# Side-chain swaps in a minibinder against an OmpA-like domain-containing protein

The target is a bacterial OmpA-like domain-containing protein, and the sequence used here may be just one domain of it. Its site combines a strand that is open to backbone pairing with a neighboring surface of acidic, hydrophobic and aromatic side chains.

Target sequence: MKKIIVSTLVGLIGAASLSAADCVMVKDLNVQFKNASTVYSNSSEMKEIREYAQFLKETDLYTLIEGHTSSLAGAKYNYDLSSKRATKVRSELIRLGVSPSKVRAMGFGESSPLYNNNTESGAAQNRRVIGEVFNTAAELSNYIASEKSRIATIKYNEQ

Starting minibinder, 85 residues: GATATIPIDLFILILVFTEKNGKPEVDLYMLLPRKLSREERRRRRRIIREFKEALKNATVSKEGKVFTATVPNFGVYEYEISATE

The predicted pose of the binder on its target:
Amino acid sequence: MKKIIVSTLVGLIGAASLSAADCVMVKDLNVQFKNASTVYSNSSEMKEIREYAQFLKETDLYTLIEGHTSSLAGAKYNYDLSSKRATKVRSELIRLGVSPSKVRAMGFGESSPLYNNNTESGAAQNRRVIGEVFNTAAELSNYIASEKSRIATIKYNEQ
Amino acid sequence: GATATIPIDLFILILVFTEKNGKPEVDLYMLLPRKLSREERRRRRRIIREFKEALKNATVSKEGKVFTATVPNFGVYEYEISATE
């Protein structure tokens, strides 16, 4: 039996600070790109970026902007492309008023697929920029170091 | 492959209802534990993505003081505006 649970808490705007020191409030950021480019998949991607920027400014939280690719090209090319994608979105956030010290960008290449690269739909969903949110600069830095260490040890699986 | 997993109830989805120009709307936030493992975070990423996509097709209404969001494949979520506090 699969167990998938969606717990919901419904409230009005103004659910401000959460007292749980062991939690972080997040807003989802998922910006998709056309293949082999830094071109957004559609016009609504900028709306999502604007909402994320507002969220960051209101919460004063730290974020890592992660760039990802499908597996359609070589690993080195994909790390470069994913870095460019992440940097583009970071630049948009800074232009929208997010402090540069609150936002870092990192390319992951094809090292963290979430969807099946053997279908166009899955590959398209892997071509993404996402955000991870942190309460402190130290947590952000530690996460980056941990992910870099993990990526350095990855052996690609043939697909 | 097939998987059996423990525990998947490690985060809270927060639906924020608003009304703009007489039209009810909903935004999505999440409250996540800081101690989630990498695999738990990745699994939650897929779930959140699926819910967010379904939310784009949701029916959002307000009758009296009750907001309702009917989200395809997930369910019906209601919020009643309480008396002024």

At the start, the binder's third strand pairs with the target's strand around V24 and V26. The binder's first helix, rich in arginine, lies against target L114, Y115 and I130 and forms salt bridges with target D28, E48, E132 and E147.

All structures and binding changes described here come from computation, and none has been checked by experiment. Each design makes one swap in the template, meaning the best design so far, and is compared with it.

1. L13→K puts a charged side chain on the binder's second strand, where the leucine has no lasting contact with the target. The predicted effect is neutral, and the template stays. The binder shifts, K13 rests against target V10, and binder Y29 reaches target V26. Lysine's hydrocarbon stem can lie against a valine, but here that seems to add little.

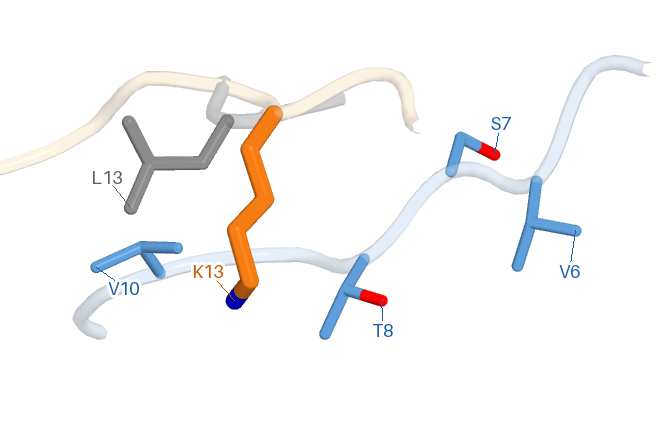
Binder swap L13→K, with the old side chain in gray, the new one in orange and target V6, S7, T8 and V10 in blue. The close-ups each come from a single predicted structure, whose polar contacts are dashed; the discussion ignores those that don't recur across predictions.

2. M30→V alters a third-strand residue that makes a backbone hydrogen bond with target V26 and lies against both V26 and D28. Predicted binding is about the same, so methionine remains. In a shifted pose, valine keeps the bond and loses the packing, while binder L13 and F51 meet target V10 and binder T18 meets target K3. Either the backbone bond matters more than the side chain, or the new contacts offset the loss.

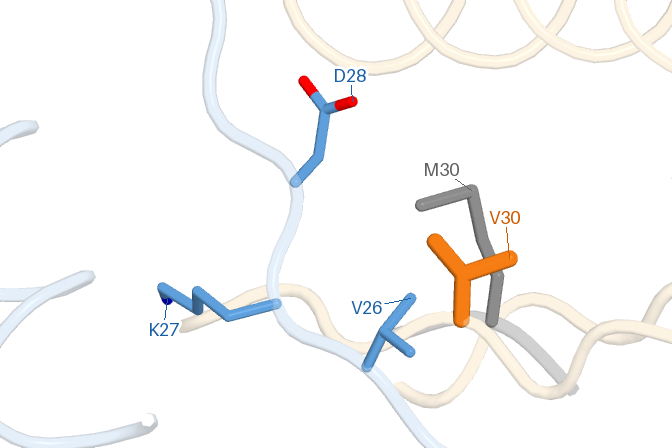
Binder swap M30→V beside target V26, K27 and D28.

3. L31→Q places an amide on the third strand, where leucine sits against target C23 and M25. This design is predicted to bind more weakly and is set aside. The binder moves, Q31 contacts target L18 instead, and the backbone bonds to target V24 and V26 disappear. A polar amide probably covers this sulfur-containing, hydrophobic patch poorly, which may loosen the strand pairing on either side.

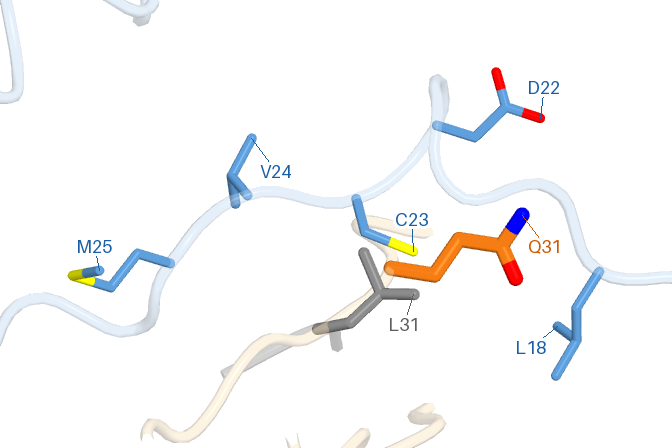
Binder swap L31→Q with target L18 and the stretch from D22 to M25.

4. L32→K changes the next residue along, which bonds to the backbone of target V24 and touches target V26. The swap is computed to be unfavorable and is dropped. The pairing slips by two residues: binder K32 now bonds with target A21 and D22, and binder L28 replaces M30 as the partner of target V26. A long, charged side chain likely sits badly beside the target's valines, encouraging a poorer alignment of the strands.

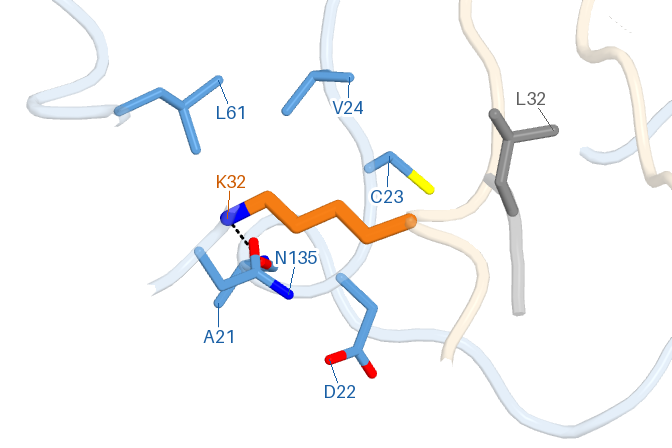
Binder swap L32→K near target A21, D22, C23 and V24, with the old binder laid onto the new pose.

5. I14→M gives the second strand a more flexible side chain in place of one that only grazes target L9. Computed binding holds level, and the template is unchanged. Methionine reaches target M25, while binder R34 trades its salt bridge with target E139 for hydrogen bonds to target C23 and N135. The gains and the loss may roughly cancel.

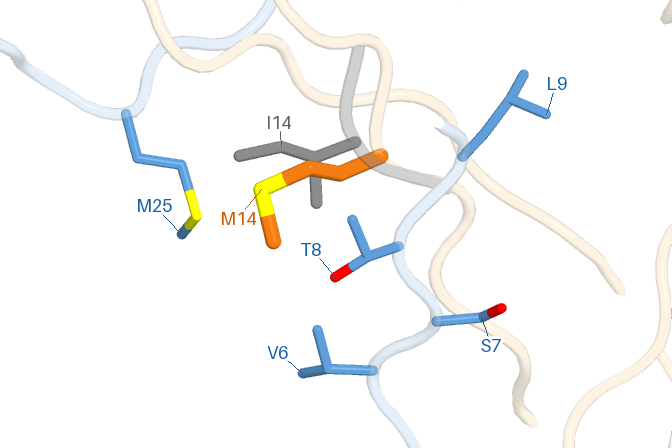
Binder swap I14→M with target M25 and the stretch from V6 to L9.

6. R41→I removes a positive charge from the first helix, where the arginine lightly brushes target E132 and Y143. The predicted effect is negative, so arginine stays. Isoleucine remains at the fringe of target E132, but the pose changes: binder R38 loses its packing against target R150, and binder R42 loses its hydrogen bond to target S112. Arginine may help position the helix over this acidic surface even with little direct contact, and a beta-branched residue is also less suited to a helix.

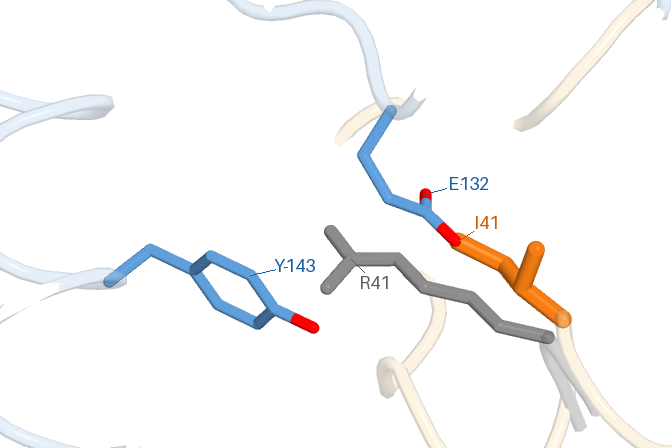
Binder swap R41→I near target E132 and Y143.

7. R34→A trims a loop residue that hydrogen-bonds to the backbone of target A21 and D22, leans on D22 and C23, and forms a salt bridge with target E139. The design is predicted to bind about as tightly as the template and is not kept. Alanine preserves the D22 backbone bond and the packing, but gives up the links to A21 and E139. As the binder shifts, its D9, L13 and L15 meet target K2, I4 and V6, respectively. The arginine's charged tip appears dispensable, or at least easy to compensate for.

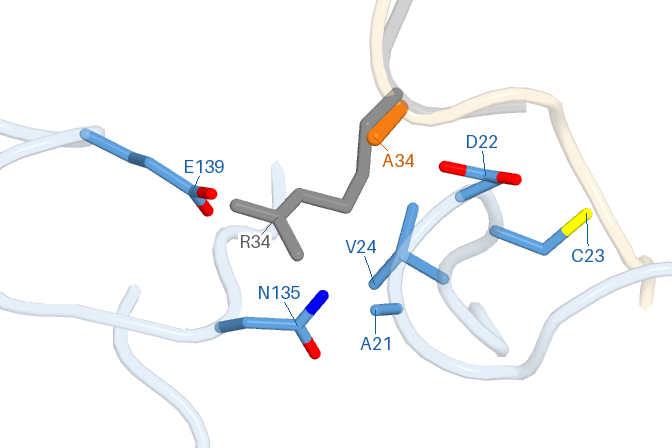
Binder swap R34→A among target A21, D22, C23, N135 and E139.

8. F17→Y adds a hydroxyl to a second-strand ring that has no consistent contact with the target. Weaker binding is predicted, and phenylalanine is retained. The tyrosine just skims target I5 and V6 in an altered pose, and binder R34 exchanges its salt bridge to target E139 for hydrogen bonds. The same exchange carries no predicted penalty in design 5, so the contacts do not explain this result.

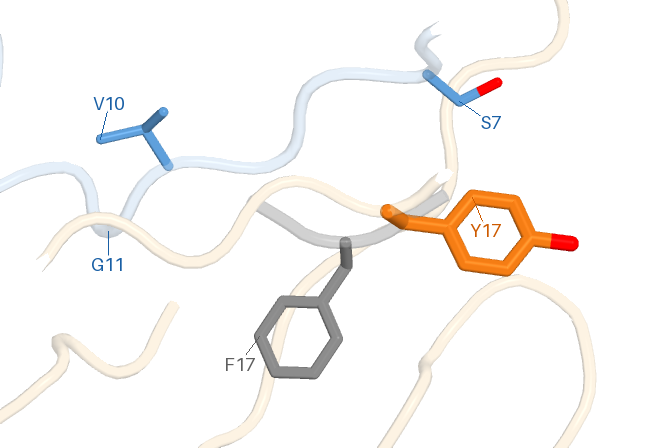
Binder swap F17→Y near target S7, V10 and G11.

9. R44→K exchanges one positive residue for another on the first helix, where the arginine has no stable partner on the target. This design is predicted to bind more tightly and becomes the template. K44 forms a salt bridge with target E132. The binder also resettles, bringing its R41 against target Y143 and its K52 to the backbone of target D28, while its R42 releases target S112. Since the charge is unchanged, the likely advantage is geometric, with the shorter lysine better placed to meet the glutamate.

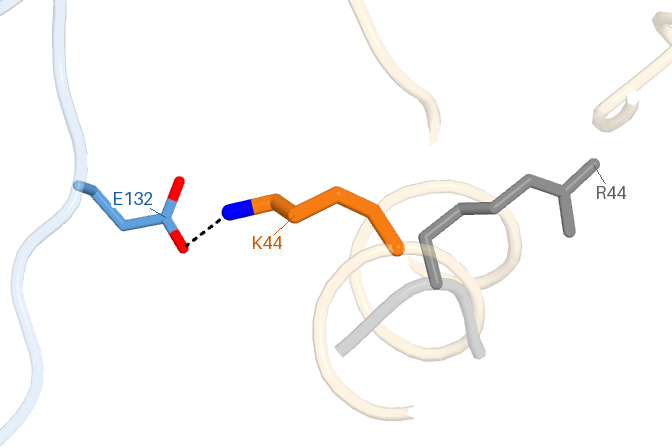
Binder swap R44→K with target E132.

10. D9→Q, made on the template that now carries K44, neutralizes a loop aspartate with no regular target contact. The swap is computed to be neutral and is left behind. Glutamine comes only marginally into contact with target V10. Binder L10 and M30 gain packing against target L12 and D28, respectively, and binder Y29 loses target F55. The position is probably too peripheral for its charge to matter much.

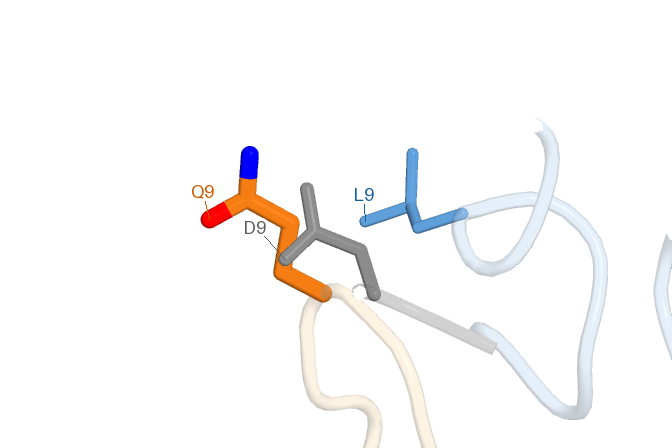
Binder swap D9→Q near target L9, with the old binder superimposed on the new pose.

11. R34→L tries a hydrophobic residue where the template's arginine engages target A21, D22, C23, N135 and E139. Predicted binding hardly changes, and the template keeps its arginine. In a different pose, leucine settles against target V24, V133 and F134, and binder F17 and E19 pair with the backbone of target I4 and K2. Together with the alanine variant, this suggests that the binder can make up for the arginine's contacts in more than one way.

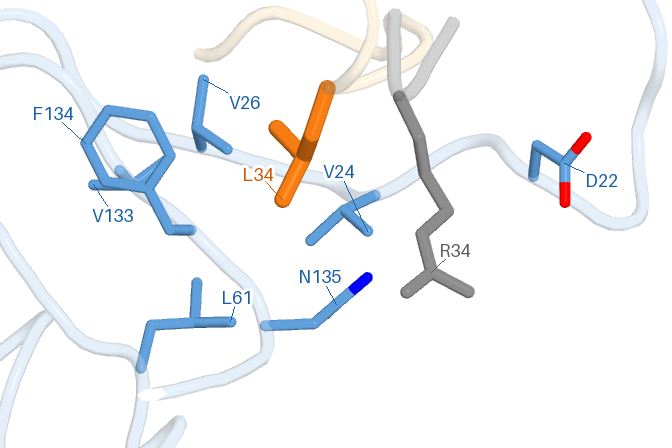
Binder swap R34→L among target D22, V24, V133, F134 and N135.

12. Y29→N substitutes a small polar residue for the third-strand tyrosine that lies across target M25, K27 and F55. The predicted effect is strongly negative, and the swap is discarded. No reliable model of the complex emerges, so the asparagine's contacts are unknown. The ring plausibly supplies a broad packing surface that anchors the strand and that asparagine cannot match.

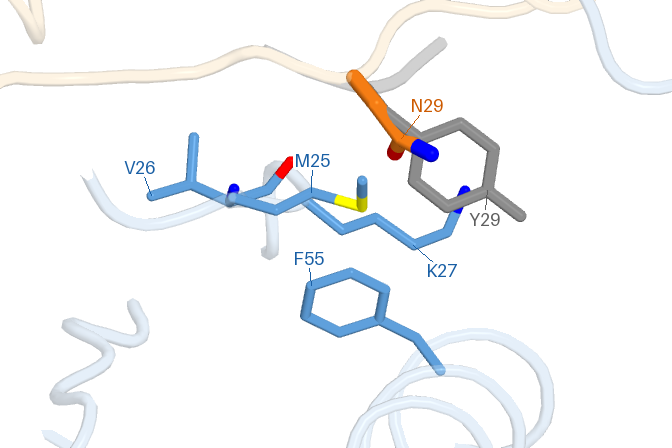
Binder swap Y29→N with target M25, V26, K27 and F55.

13. L32→A shortens the third-strand residue that pairs with the backbone of target V24 and rests on target V26. The swap is computed to be favorable, and A32 joins K44 in the template. Alanine keeps the backbone bond but no longer touches V26. With a shift in pose, binder I48 reaches target V26 and K27, and binder T5 meets target L12, although binder R45 and K52 give up some contact. A small side chain may let the helix close in on the target's strand, which neither leucine nor lysine would allow as readily.

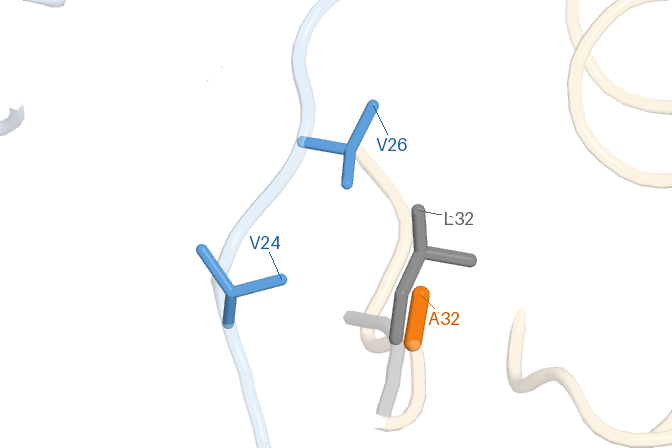
Binder swap L32→A beside target V24 and V26.

14. V76→G removes the side chain from a loop residue that makes no sustained contact with the target. Tighter binding is predicted, so the template takes on G76 as well. Glycine itself only grazes target M1 and K2, but binder N73 and Y77 now lie against those residues. Binder I6 also gains target V6, while binder T5 leaves target L12. The benefit is probably indirect, with glycine's backbone freedom letting the loop fit the target's N-terminus.

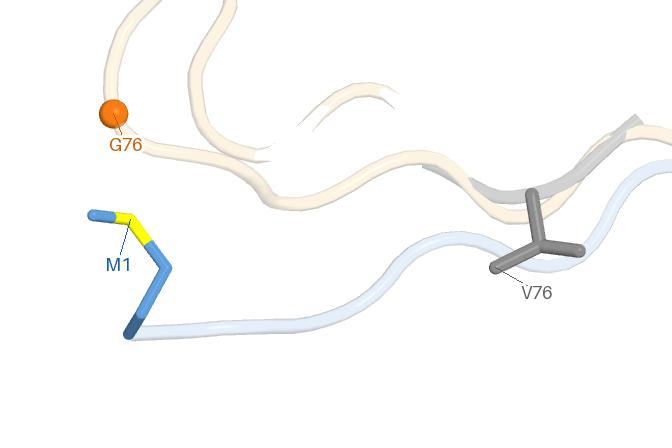
Binder swap V76→G near target M1, with the old binder overlaid on the new pose.

15. I48→L moves the branch point of a first-helix side chain that contacts target V26, K27 and D28. The predicted effect is neutral, and isoleucine stays. Leucine touches the same residues, which suggests that this spot accepts either shape of a medium-sized aliphatic group.

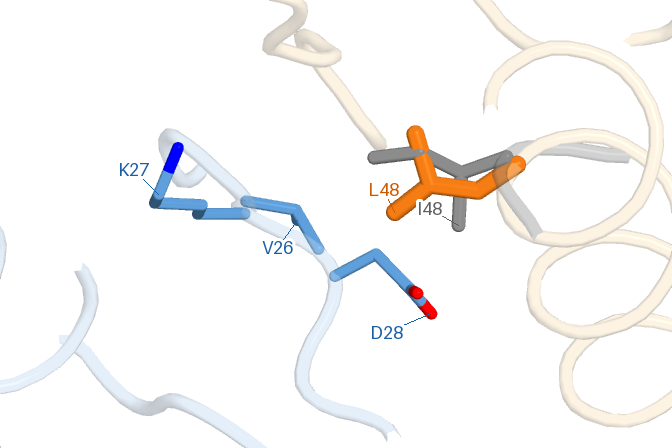
Binder swap I48→L alongside target V26, K27 and D28.

16. L31→Y brings an aromatic ring to the third strand, where leucine in the current template contacts target C23. Computed binding is much the same, and the swap is not adopted. Tyrosine covers both target C23 and M25. Set beside the glutamine variant, this implies that the position needs a substantial nonpolar surface, which can be aliphatic or aromatic.

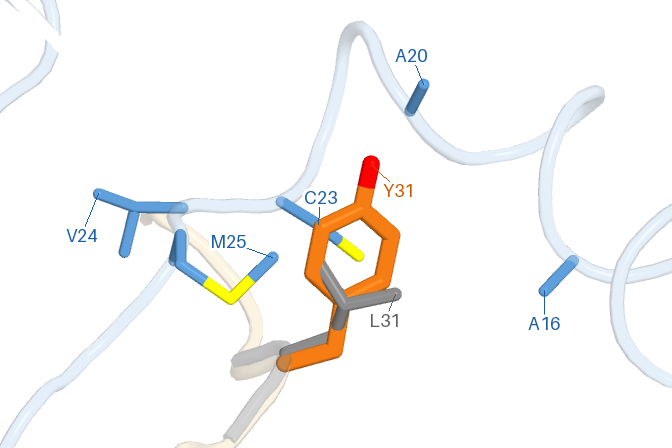
Binder swap L31→Y with target A16, A20, C23, V24 and M25.

The best design overall carries L32→A, R44→K and V76→G. It is predicted to bind far more tightly than the starting design, and its interface is modelled with confidence.

Final sequence: GATATIPIDLFILILVFTEKNGKPEVDLYMLAPRKLSREERRRKRRIIREFKEALKNATVSKEGKVFTATVPNFGGYEYEISATE

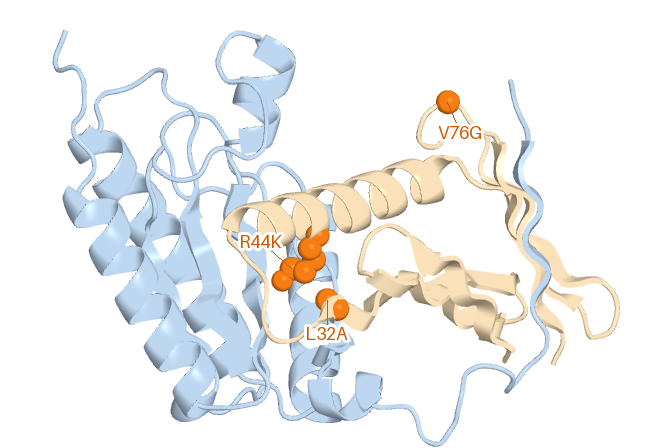
The whole final complex, with the target in pale blue, the binder in pale orange and the side chains that differ from the start as orange spheres.

Against this target, the predictions first favor a binder strand held in register, with binder positions 30, 32 and 34 bonded to the backbone of target V26, V24 and D22. Along it, they favor the aromatic Y29, leucine or tyrosine at 31, and a small residue such as alanine at 32. Binder positions 30 and 34 tolerate the alternatives tried, and either isoleucine or leucine serves at 48, against the same stretch of the target.

They also favor a positively charged helix over the target's acidic surface, with arginine at binder position 41 and lysine at 44, both near target E132. In the final model, binder R38, R45 and K52 add further salt bridges. Glycine is preferred at binder position 76, in the loop beside the target's N-terminus. Just beyond it, binder E78, E80 and S82 pair with the target's backbone from K2 to T8, although no swap tests those residues.

The changes to avoid, according to the predictions, are above all a small polar residue at binder position 29, and also glutamine at 31, lysine at 32, isoleucine at 41 and, for unclear reasons, tyrosine at 17.